# Nanobody mutations against a Micrococcales flavin reductase family protein

The target is a flavin reductase family protein from Micrococcales, or possibly one domain of it: MSKVSIDATDSLPAEDFKAVFRGHPGGVSVITADAGRGPVALTATSVASISVDPPLLVFSISALSSASDVLSRAQTVVVHSLDVHDIELAKLGATSGVDRFAQDQKWTRLSTEETVFDNVRAWVRCEVVERIQAGTSTVIVARGLQSHIERGVC

The starting nanobody, numbered sequentially rather than by an antibody scheme, is: QVQLVESGGGSVQPGGSLRLSCVVSGYRESVIIVGWFRQVPGKGLEWVSGILIRSGTPYYADSVKGRFTISQDNAKNTVYLQMNSLKPEDTAMYYCAAFTFDPEHHSFTRYWGKGTQVTVSS

Computed backbone of the complex, before any changes:
Amino acid sequence: MSKVSIDATDSLPAEDFKAVFRGHPGGVSVITADAGRGPVALTATSVASISVDPPLLVFSISALSSASDVLSRAQTVVVHSLDVHDIELAKLGATSGVDRFAQDQKWTRLSTEETVFDNVRAWVRCEVVERIQAGTSTVIVARGLQSHIERGVC
Amino acid sequence: QVQLVESGGGSVQPGGSLRLSCVVSGYRESVIIVGWFRQVPGKGLEWVSGILIRSGTPYYADSVKGRFTISQDNAKNTVYLQMNSLKPEDTAMYYCAAFTFDPEHHSFTRYWGKGTQVTVSS
């Protein structure tokens, strides 16, 4: 009991996972990943929760996305659940040809080595469980490990 | 495009066992995970277990770990939930669900069966 919340590989508790998705139903997400050559980010509108216990989510990426090579290899991802205060980040993640990690964009590297954007409504760090080819898309199934809520709804 | 039919529910005494079956038909290629949910009288819907169809990796809610086992037989398009050491609190309507991805619309859809009743009482 006392060690569950600090173990980097244990599943995120169900209530914490619910809190990430409670405030932005059907909303826009920004996903970050790093397979060892630096972080990438992309904006996604296809993130969905499968289960809260264990905390499982899915999202899809296009094979044509500039981030798809990294997402196909990364062991973990961070899913950022955005609100209206995060619209510039959503635009950045959807804009080709820009440095999404430039100096004027605030971000932090977690002690577990993932890169997160600062002051986003919420994010969840996830272990990638499965990658499934579906046409020209890859579906990523991921298990939540750690969350952060900057702006909660309840 | 995906249809789910549950079977195997019934009444048992505490400590007993039941095996639920879920036959999955239609566009199975789209199915990512098949799982079981239950509706306990007076409470909300609770996720019980799921299986990633491609890898066979199982997942369980803490309340059933060690007592329930989810498995699949792809030749029969069937997912099973073996329920052992049943307790009165396991009494519920059990629903099979399939979580699917449509690559043409980049969308996820959940399909539900009609449910099968499990009753554990002495």

Every structure and every change in binding described here is a computed prediction, and none has been measured.

1. With T57N in place, the target is predicted to be engaged about as well as by the starting design, which is our first template. Thr57, in the binder's CDR2, has no lasting contact with the target, and the slightly longer asparagine only grazes the target's Val129 and Glu130. Over in CDR3, Phe108 loses touch with the target's Ala48. The new amide finds no hydrogen-bond partner here, and the mutation is not kept.

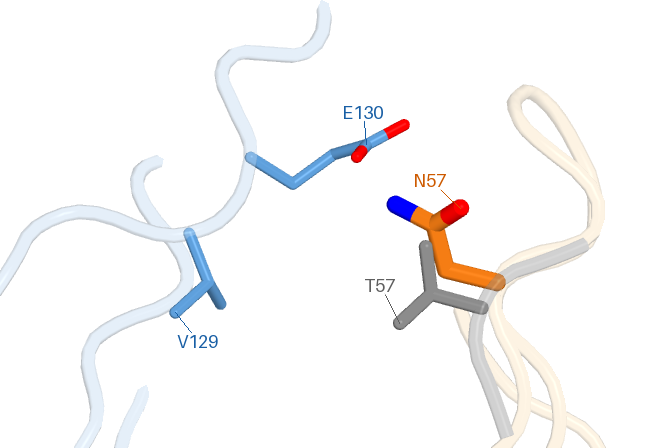
T57N beside the target's Val129 and Glu130, with the old side chain in gray, the new one in orange and target residues in blue. In every panel, a dashed line is a polar contact in that particular model; some don't hold up in repeat predictions, and the text doesn't count them.

2. With L52Y, the binder appears in the model to bind less tightly than the template. Leu52 of CDR2 rests against the target's Glu130, a strand residue. With tyrosine there, the binder cannot be placed with confidence, so we have no new contacts to read. My guess is that a long, rigid ring does not fit a space that suits leucine, and Leu52 stays.

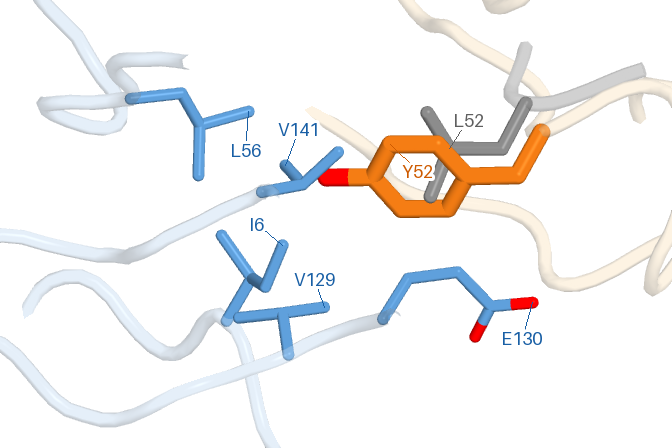
L52Y with the target's Ile6, Leu56, Val129, Glu130 and Val141.

3. For P103A, the predicted affinity shows no real departure from the template's. Pro103 in CDR3 lies against the target's Ala134, and alanine keeps that contact. A small nonpolar side chain seems to be enough, and the loop apparently does not depend on proline's constraint on the backbone. The template is unchanged.

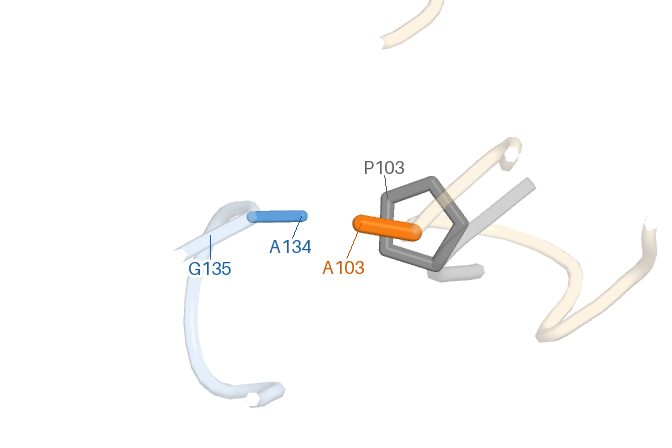
P103A near the target's Ala134 and Gly135.

4. The binder bearing F99L is predicted to engage the target more tightly than the template does. Phe99 in CDR3 sits against the target's Ile50 and Val58, a hydrophobic patch on the strands, whereas leucine only brushes them. The binder also loses the backbone hydrogen bond between its Ser55 and the target's Glu130, and the bond from its Arg110 to the backbone of the target's Ile50. These contacts do not explain the gain, though a smaller, still hydrophobic side chain may let CDR3 settle more comfortably. This design becomes the template.

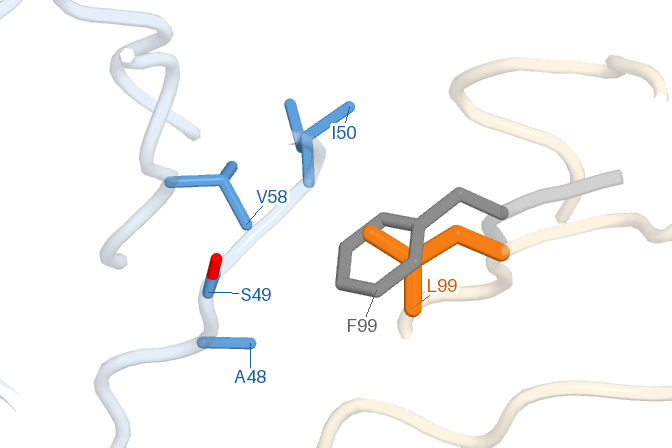
F99L with the target's Ala48, Ser49, Ile50 and Val58.

5. With I32Y and Y59N in place, the target is predicted to be engaged far less well than by the template. Ile32 in CDR1 nestles against the target's Ile132 and Val139, while Tyr59 in CDR2 covers its Pro54 and Leu56. The double mutant gives no reliable binding arrangement. One mutation adds bulk at a hydrophobic contact and the other replaces an aromatic surface with a small amide, so either could be responsible. Neither is kept.

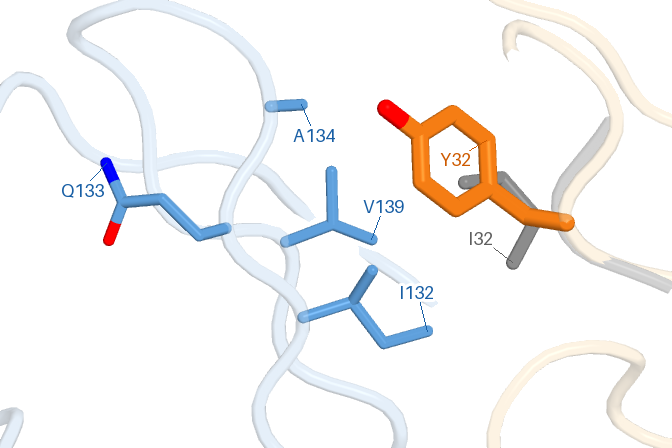
I32Y, with the variant laid onto the earlier design's pose, beside the target's Ile132, Gln133, Ala134 and Val139.

6. With I32V and S107N, the modelled binder appears to hold the target less tightly. Valine is a methylene shorter than isoleucine, and the firm CDR1 contact with the target's Ile132 and Val139 fades to a light touch on Ile132 and Val141. At position 107 in CDR3, serine and asparagine alike only skim the target's Ser46. I suspect the thinner packing at position 32, but the two changes are not separated, and we keep the template.

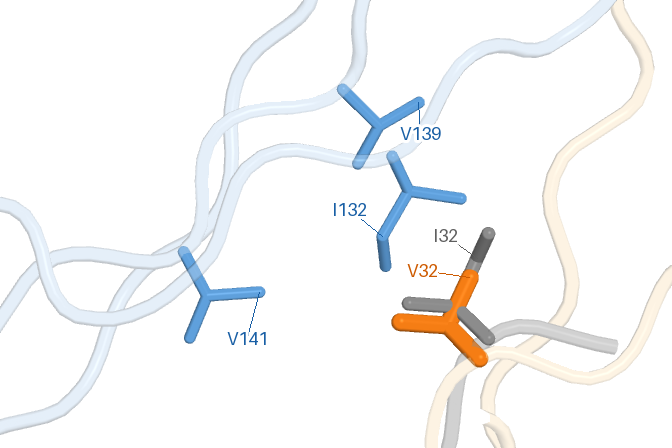
I32V with the target's Ile132, Val139 and Val141.

7. For S55Y with F108K, the predicted affinity falls far below the template's. Ser55 in CDR2 hydrogen-bonds to the target's Glu130, and Phe108 in CDR3 spreads across its Ser46, Ala48, Val58, Phe59 and Val139. The model cannot settle on a complex for this variant. Putting a charged lysine on that largely nonpolar surface should be costly, and tyrosine is unlikely to reproduce serine's short-range bond. We cannot divide the blame, and both mutations are dropped.

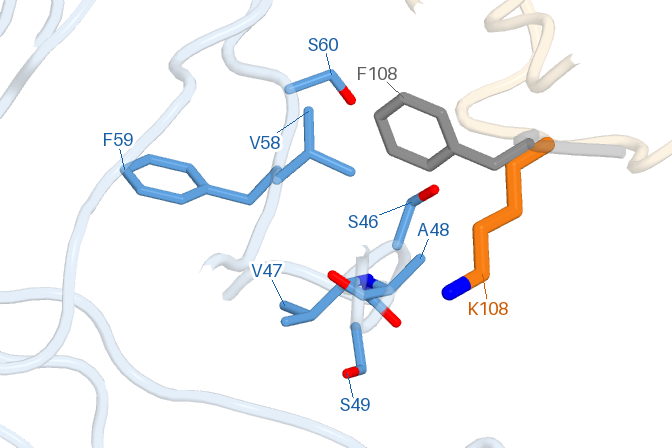
F108K, with the variant laid onto the earlier design's pose, beside the target's Ser46, Val47, Ala48, Ser49, Val58, Phe59 and Ser60.

8. The binder bearing F101Y is expected to engage the target more tightly than the template does. Phe101 in CDR3 lies against the target's Ser60, Ala134, Ser137 and Val139. Tyrosine keeps all of that packing and adds hydrogen bonds to Ser60 and Ser137, although the binder's Ile32 loses its contact with Val139. The site is part nonpolar and part hydroxyl, which probably explains why a ring tipped with its own hydroxyl suits it. The template now carries F99L and F101Y.

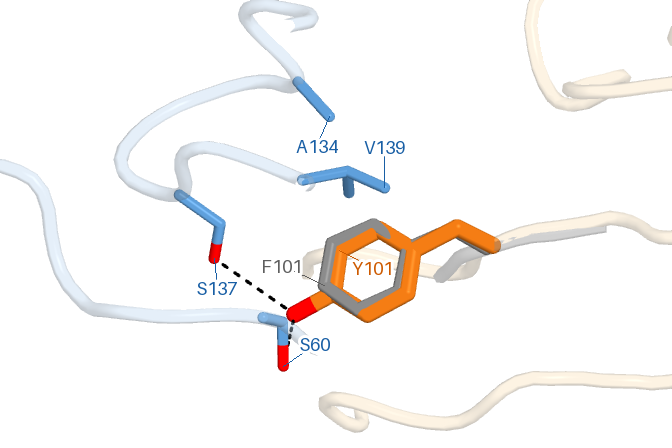
F101Y among the target's Ser60, Ala134, Ser137 and Val139.

9. With T57N placed on this new template, the target is engaged about equally well in the prediction. Threonine and asparagine at this CDR2 position both make only glancing contact with the target's Glu130. One small polar residue has replaced another without forming a bond, and the mutation is set aside.

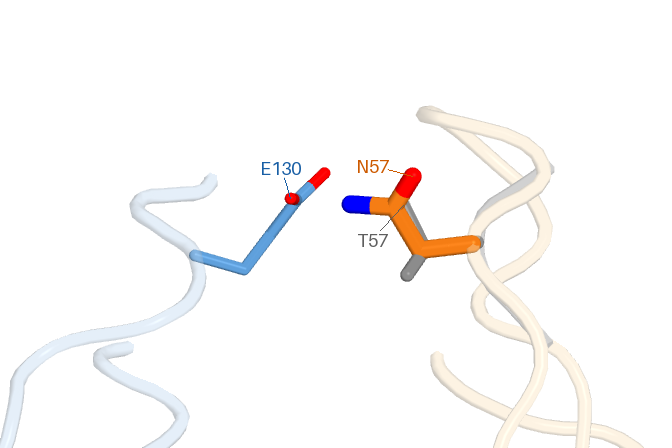
T57N next to the target's Glu130.

10. With G56S, the binder appears, by calculation, to bind about as tightly as the template. Neither glycine nor serine at this CDR2 position makes a persistent contact with the target. The loop seems to accept a small side chain, but the hydroxyl has nothing on the target to work with. Gly56 remains.

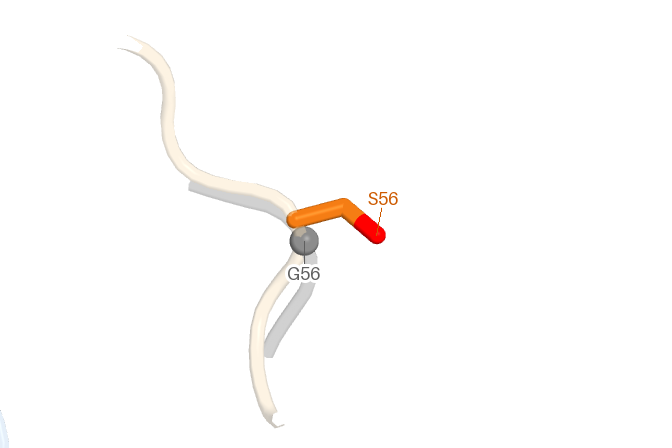
G56S, with no target residue close enough to be drawn.

11. For H106F, the predicted affinity stays level with the template's. His106 in CDR3 has a backbone hydrogen bond with the target's Ser46. Phenylalanine preserves it and also lays its ring against the target's Thr45. The extra contact brings no evident benefit, perhaps because it lies at the rim of the site, so the template stands.

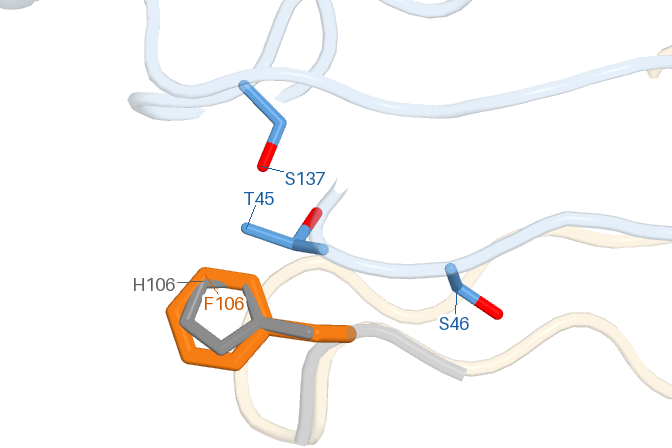
H106F with the target's Thr45, Ser46 and Ser137.

12. The binder bearing I33S is predicted to engage the target about as tightly as the template does. Ile33 in CDR1 leans on the target's Ile50, which the small, polar serine scarcely reaches. Meanwhile the binder's Arg54 comes to rest against the target's Ile132. Either that compensates or Ile33 contributes little in the first place. The mutation is not adopted here.

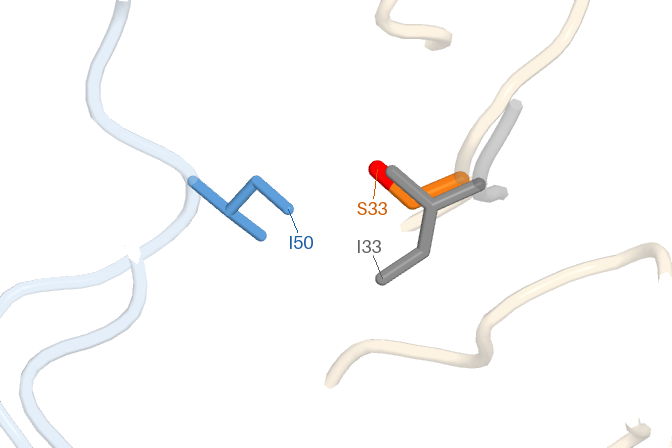
I33S beside the target's Ile50.

13. With I32Y alone in place, the target is predicted to be engaged far more weakly than by the template. Ile32 sits against the target's Ile132, and with tyrosine the model again finds no dependable way to seat the binder. So this mutation is damaging without Y59N, and could account for design 5, though that does not clear Y59N. Taken with the valine in design 6, it suggests a snug site that fits isoleucine and has no room for tyrosine's ring. Ile32 stays.

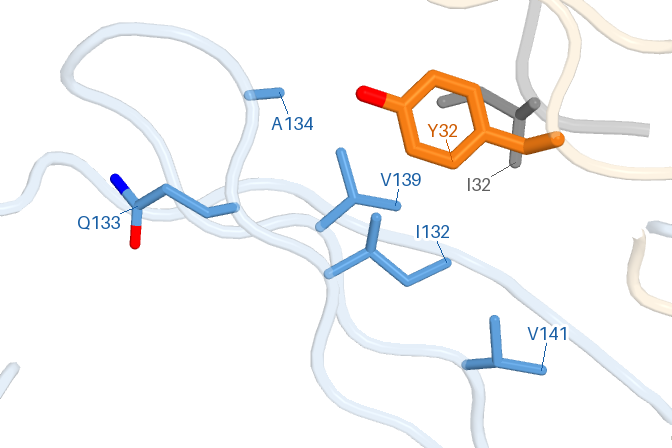
I32Y with the target's Ile132, Gln133, Ala134, Val139 and Val141.

14. With T57N and H106F together, the binder appears in the model to bind about as tightly as the template. Where Thr57 only grazed the target's Glu130, Asn57 now hydrogen-bonds to it. Phe106 meets the target's Thr45 but lacks the backbone bond that His106 had with Ser46, and the binder's Ile33 slips off the target's Ile50. The gains and losses may simply cancel, and the pair is not carried forward.

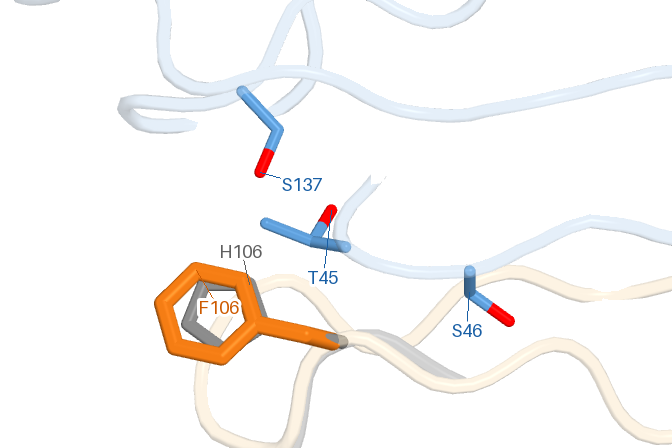
H106F, in the design that also carries T57N, near the target's Thr45, Ser46 and Ser137.

15. For I33S with T57N, the predicted affinity improves on the template's. Ser33 again has only slight contact with the target's Ile50, but Asn57 now finds the target's N-terminal loop, hydrogen-bonding to the backbone of Val4 and lying against Ile6. The binder's Leu52 and Tyr59 also gather around Ile6, while its framework Trp47 trades the target's Pro54 for Val52. Each mutation was neutral alone on this same template, so the gain belongs to the pair. Perhaps the smaller residue at 33 lets the binder shift enough for the amide at 57 to reach the loop's backbone. Both join the template.

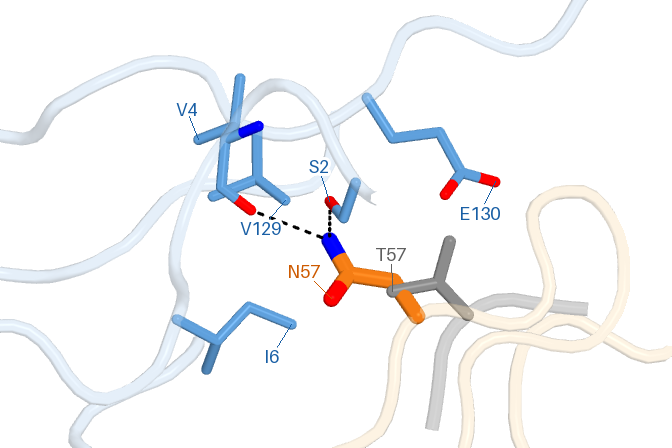
T57N, in the design that also carries I33S, with the target's Ser2, Val4, Ile6, Val129 and Glu130.

16. The binder bearing P58Q is expected to engage the target less tightly than the template does. Pro58 in CDR2 only brushes the target's Ile6 and Asp7, and glutamine makes no consistent contact at all. The larger changes are in other binder residues: Asn57 loses its bond to the target's Val4 backbone, Leu52 leaves Ile6, and Trp47 leaves Val52. Proline's rigidity probably holds this stretch in the shape that meets the N-terminal loop, so we keep it.

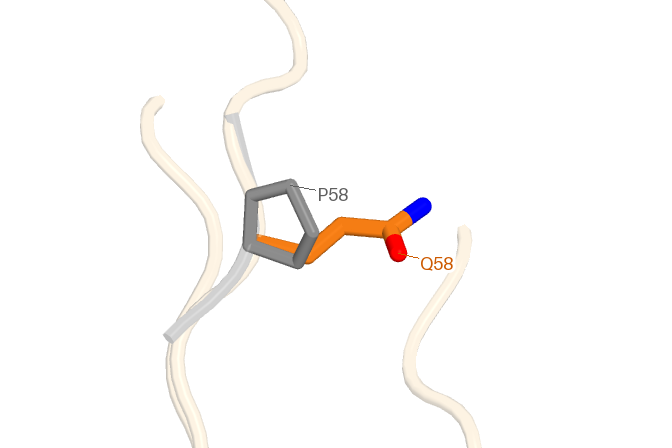
P58Q, with no target residue near enough to be shown.

17. With N57R and L99F in place, the target is predicted to be engaged less well than by the template. Arg57 still lies against the target's Ile6 but lacks asparagine's bond to the Val4 backbone. Phe99 reaches the target's Ala48 and Val58 as well as the Ile50 that leucine contacts. Elsewhere, the binder's Trp47 gains a hydrogen bond to the target's Asp53 backbone, Ser55 regains its backbone bond with Glu130, and Pro58 meets Lys3. Against that, the binder's Trp47 loses Val52, Tyr59 loses Ile50, and Tyr60 loses its backbone bond with Asp7. A looser hold on the N-terminal loop is a plausible cause, as is undoing the gain of design 4, and neither mutation is kept.

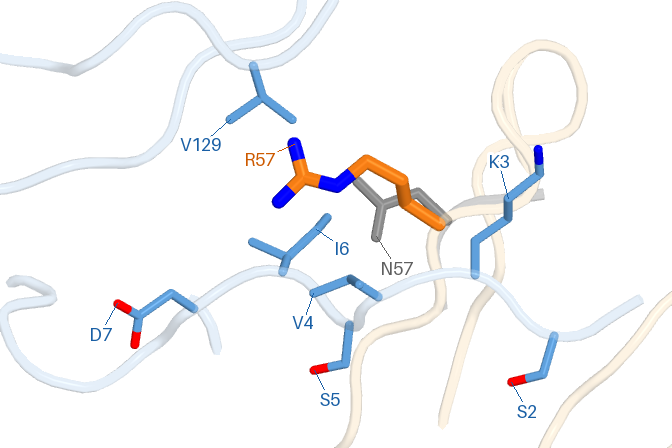
N57R with the target's Ser2, Lys3, Val4, Ser5, Ile6, Asp7 and Val129.

The best design overall is therefore design 15, carrying I33S, T57N, F99L and F101Y. Its interface is modelled with confidence, and it is predicted to bind far better than the starting nanobody.

Its sequence is: QVQLVESGGGSVQPGGSLRLSCVVSGYRESVISVGWFRQVPGKGLEWVSGILIRSGNPYYADSVKGRFTISQDNAKNTVYLQMNSLKPEDTAMYYCAALTYDPEHHSFTRYWGKGTQVTVSS

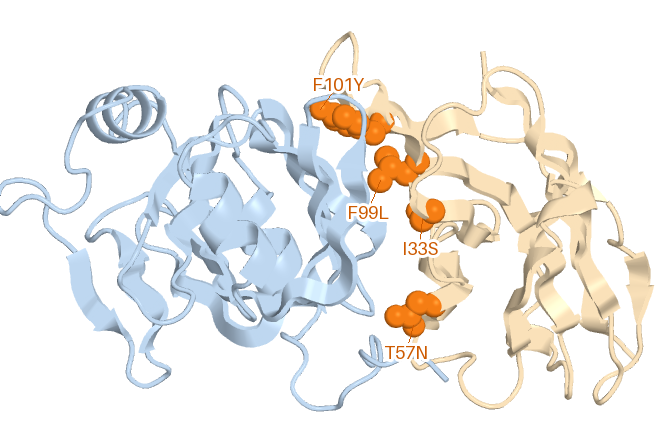
The whole final complex, with the target in pale blue, the binder in pale orange and the side chains that differ from the start as orange spheres.

On this target, the predictions favor well-fitted hydrophobic side chains across the strands, with hydrogen bonds placed around them. In CDR3, that means leucine rather than phenylalanine at 99 against the target's Ile50, and tyrosine at 101, where the hydroxyl can reach the target's Ser60 and Ser137. The binder's Phe108 covers the surface around the target's Val58 and Val139, and its Arg110 bonds to the target backbone at Ser49 and Ile50. In CDR1, the preference is for isoleucine at 32 against the target's Ile132.

In CDR2, the favored arrangement has Leu52, Asn57 and Tyr59 around the target's Ile6, with Ser55 bonded to its Glu130 and Pro58 apparently holding the shape. Asparagine at 57 helps only alongside serine at 33 in these designs. Framework Trp47 extends the interface over the target's Ile50, Ser51 and Val52. Binder positions 56, 103 and 106 tolerate the substitutions tried but gain nothing from them.

The predictions argue against tyrosine at 32 or 52 and glutamine at 58. Valine at 32, tyrosine at 55, arginine at 57, asparagine at 59 or 107 and lysine at 108 are also suspect, though each was seen only with another mutation. Added contact alone is a poor guide: the models favor side chains that fit their site, and polar groups that reach the target's serines or the backbone of its N-terminal loop.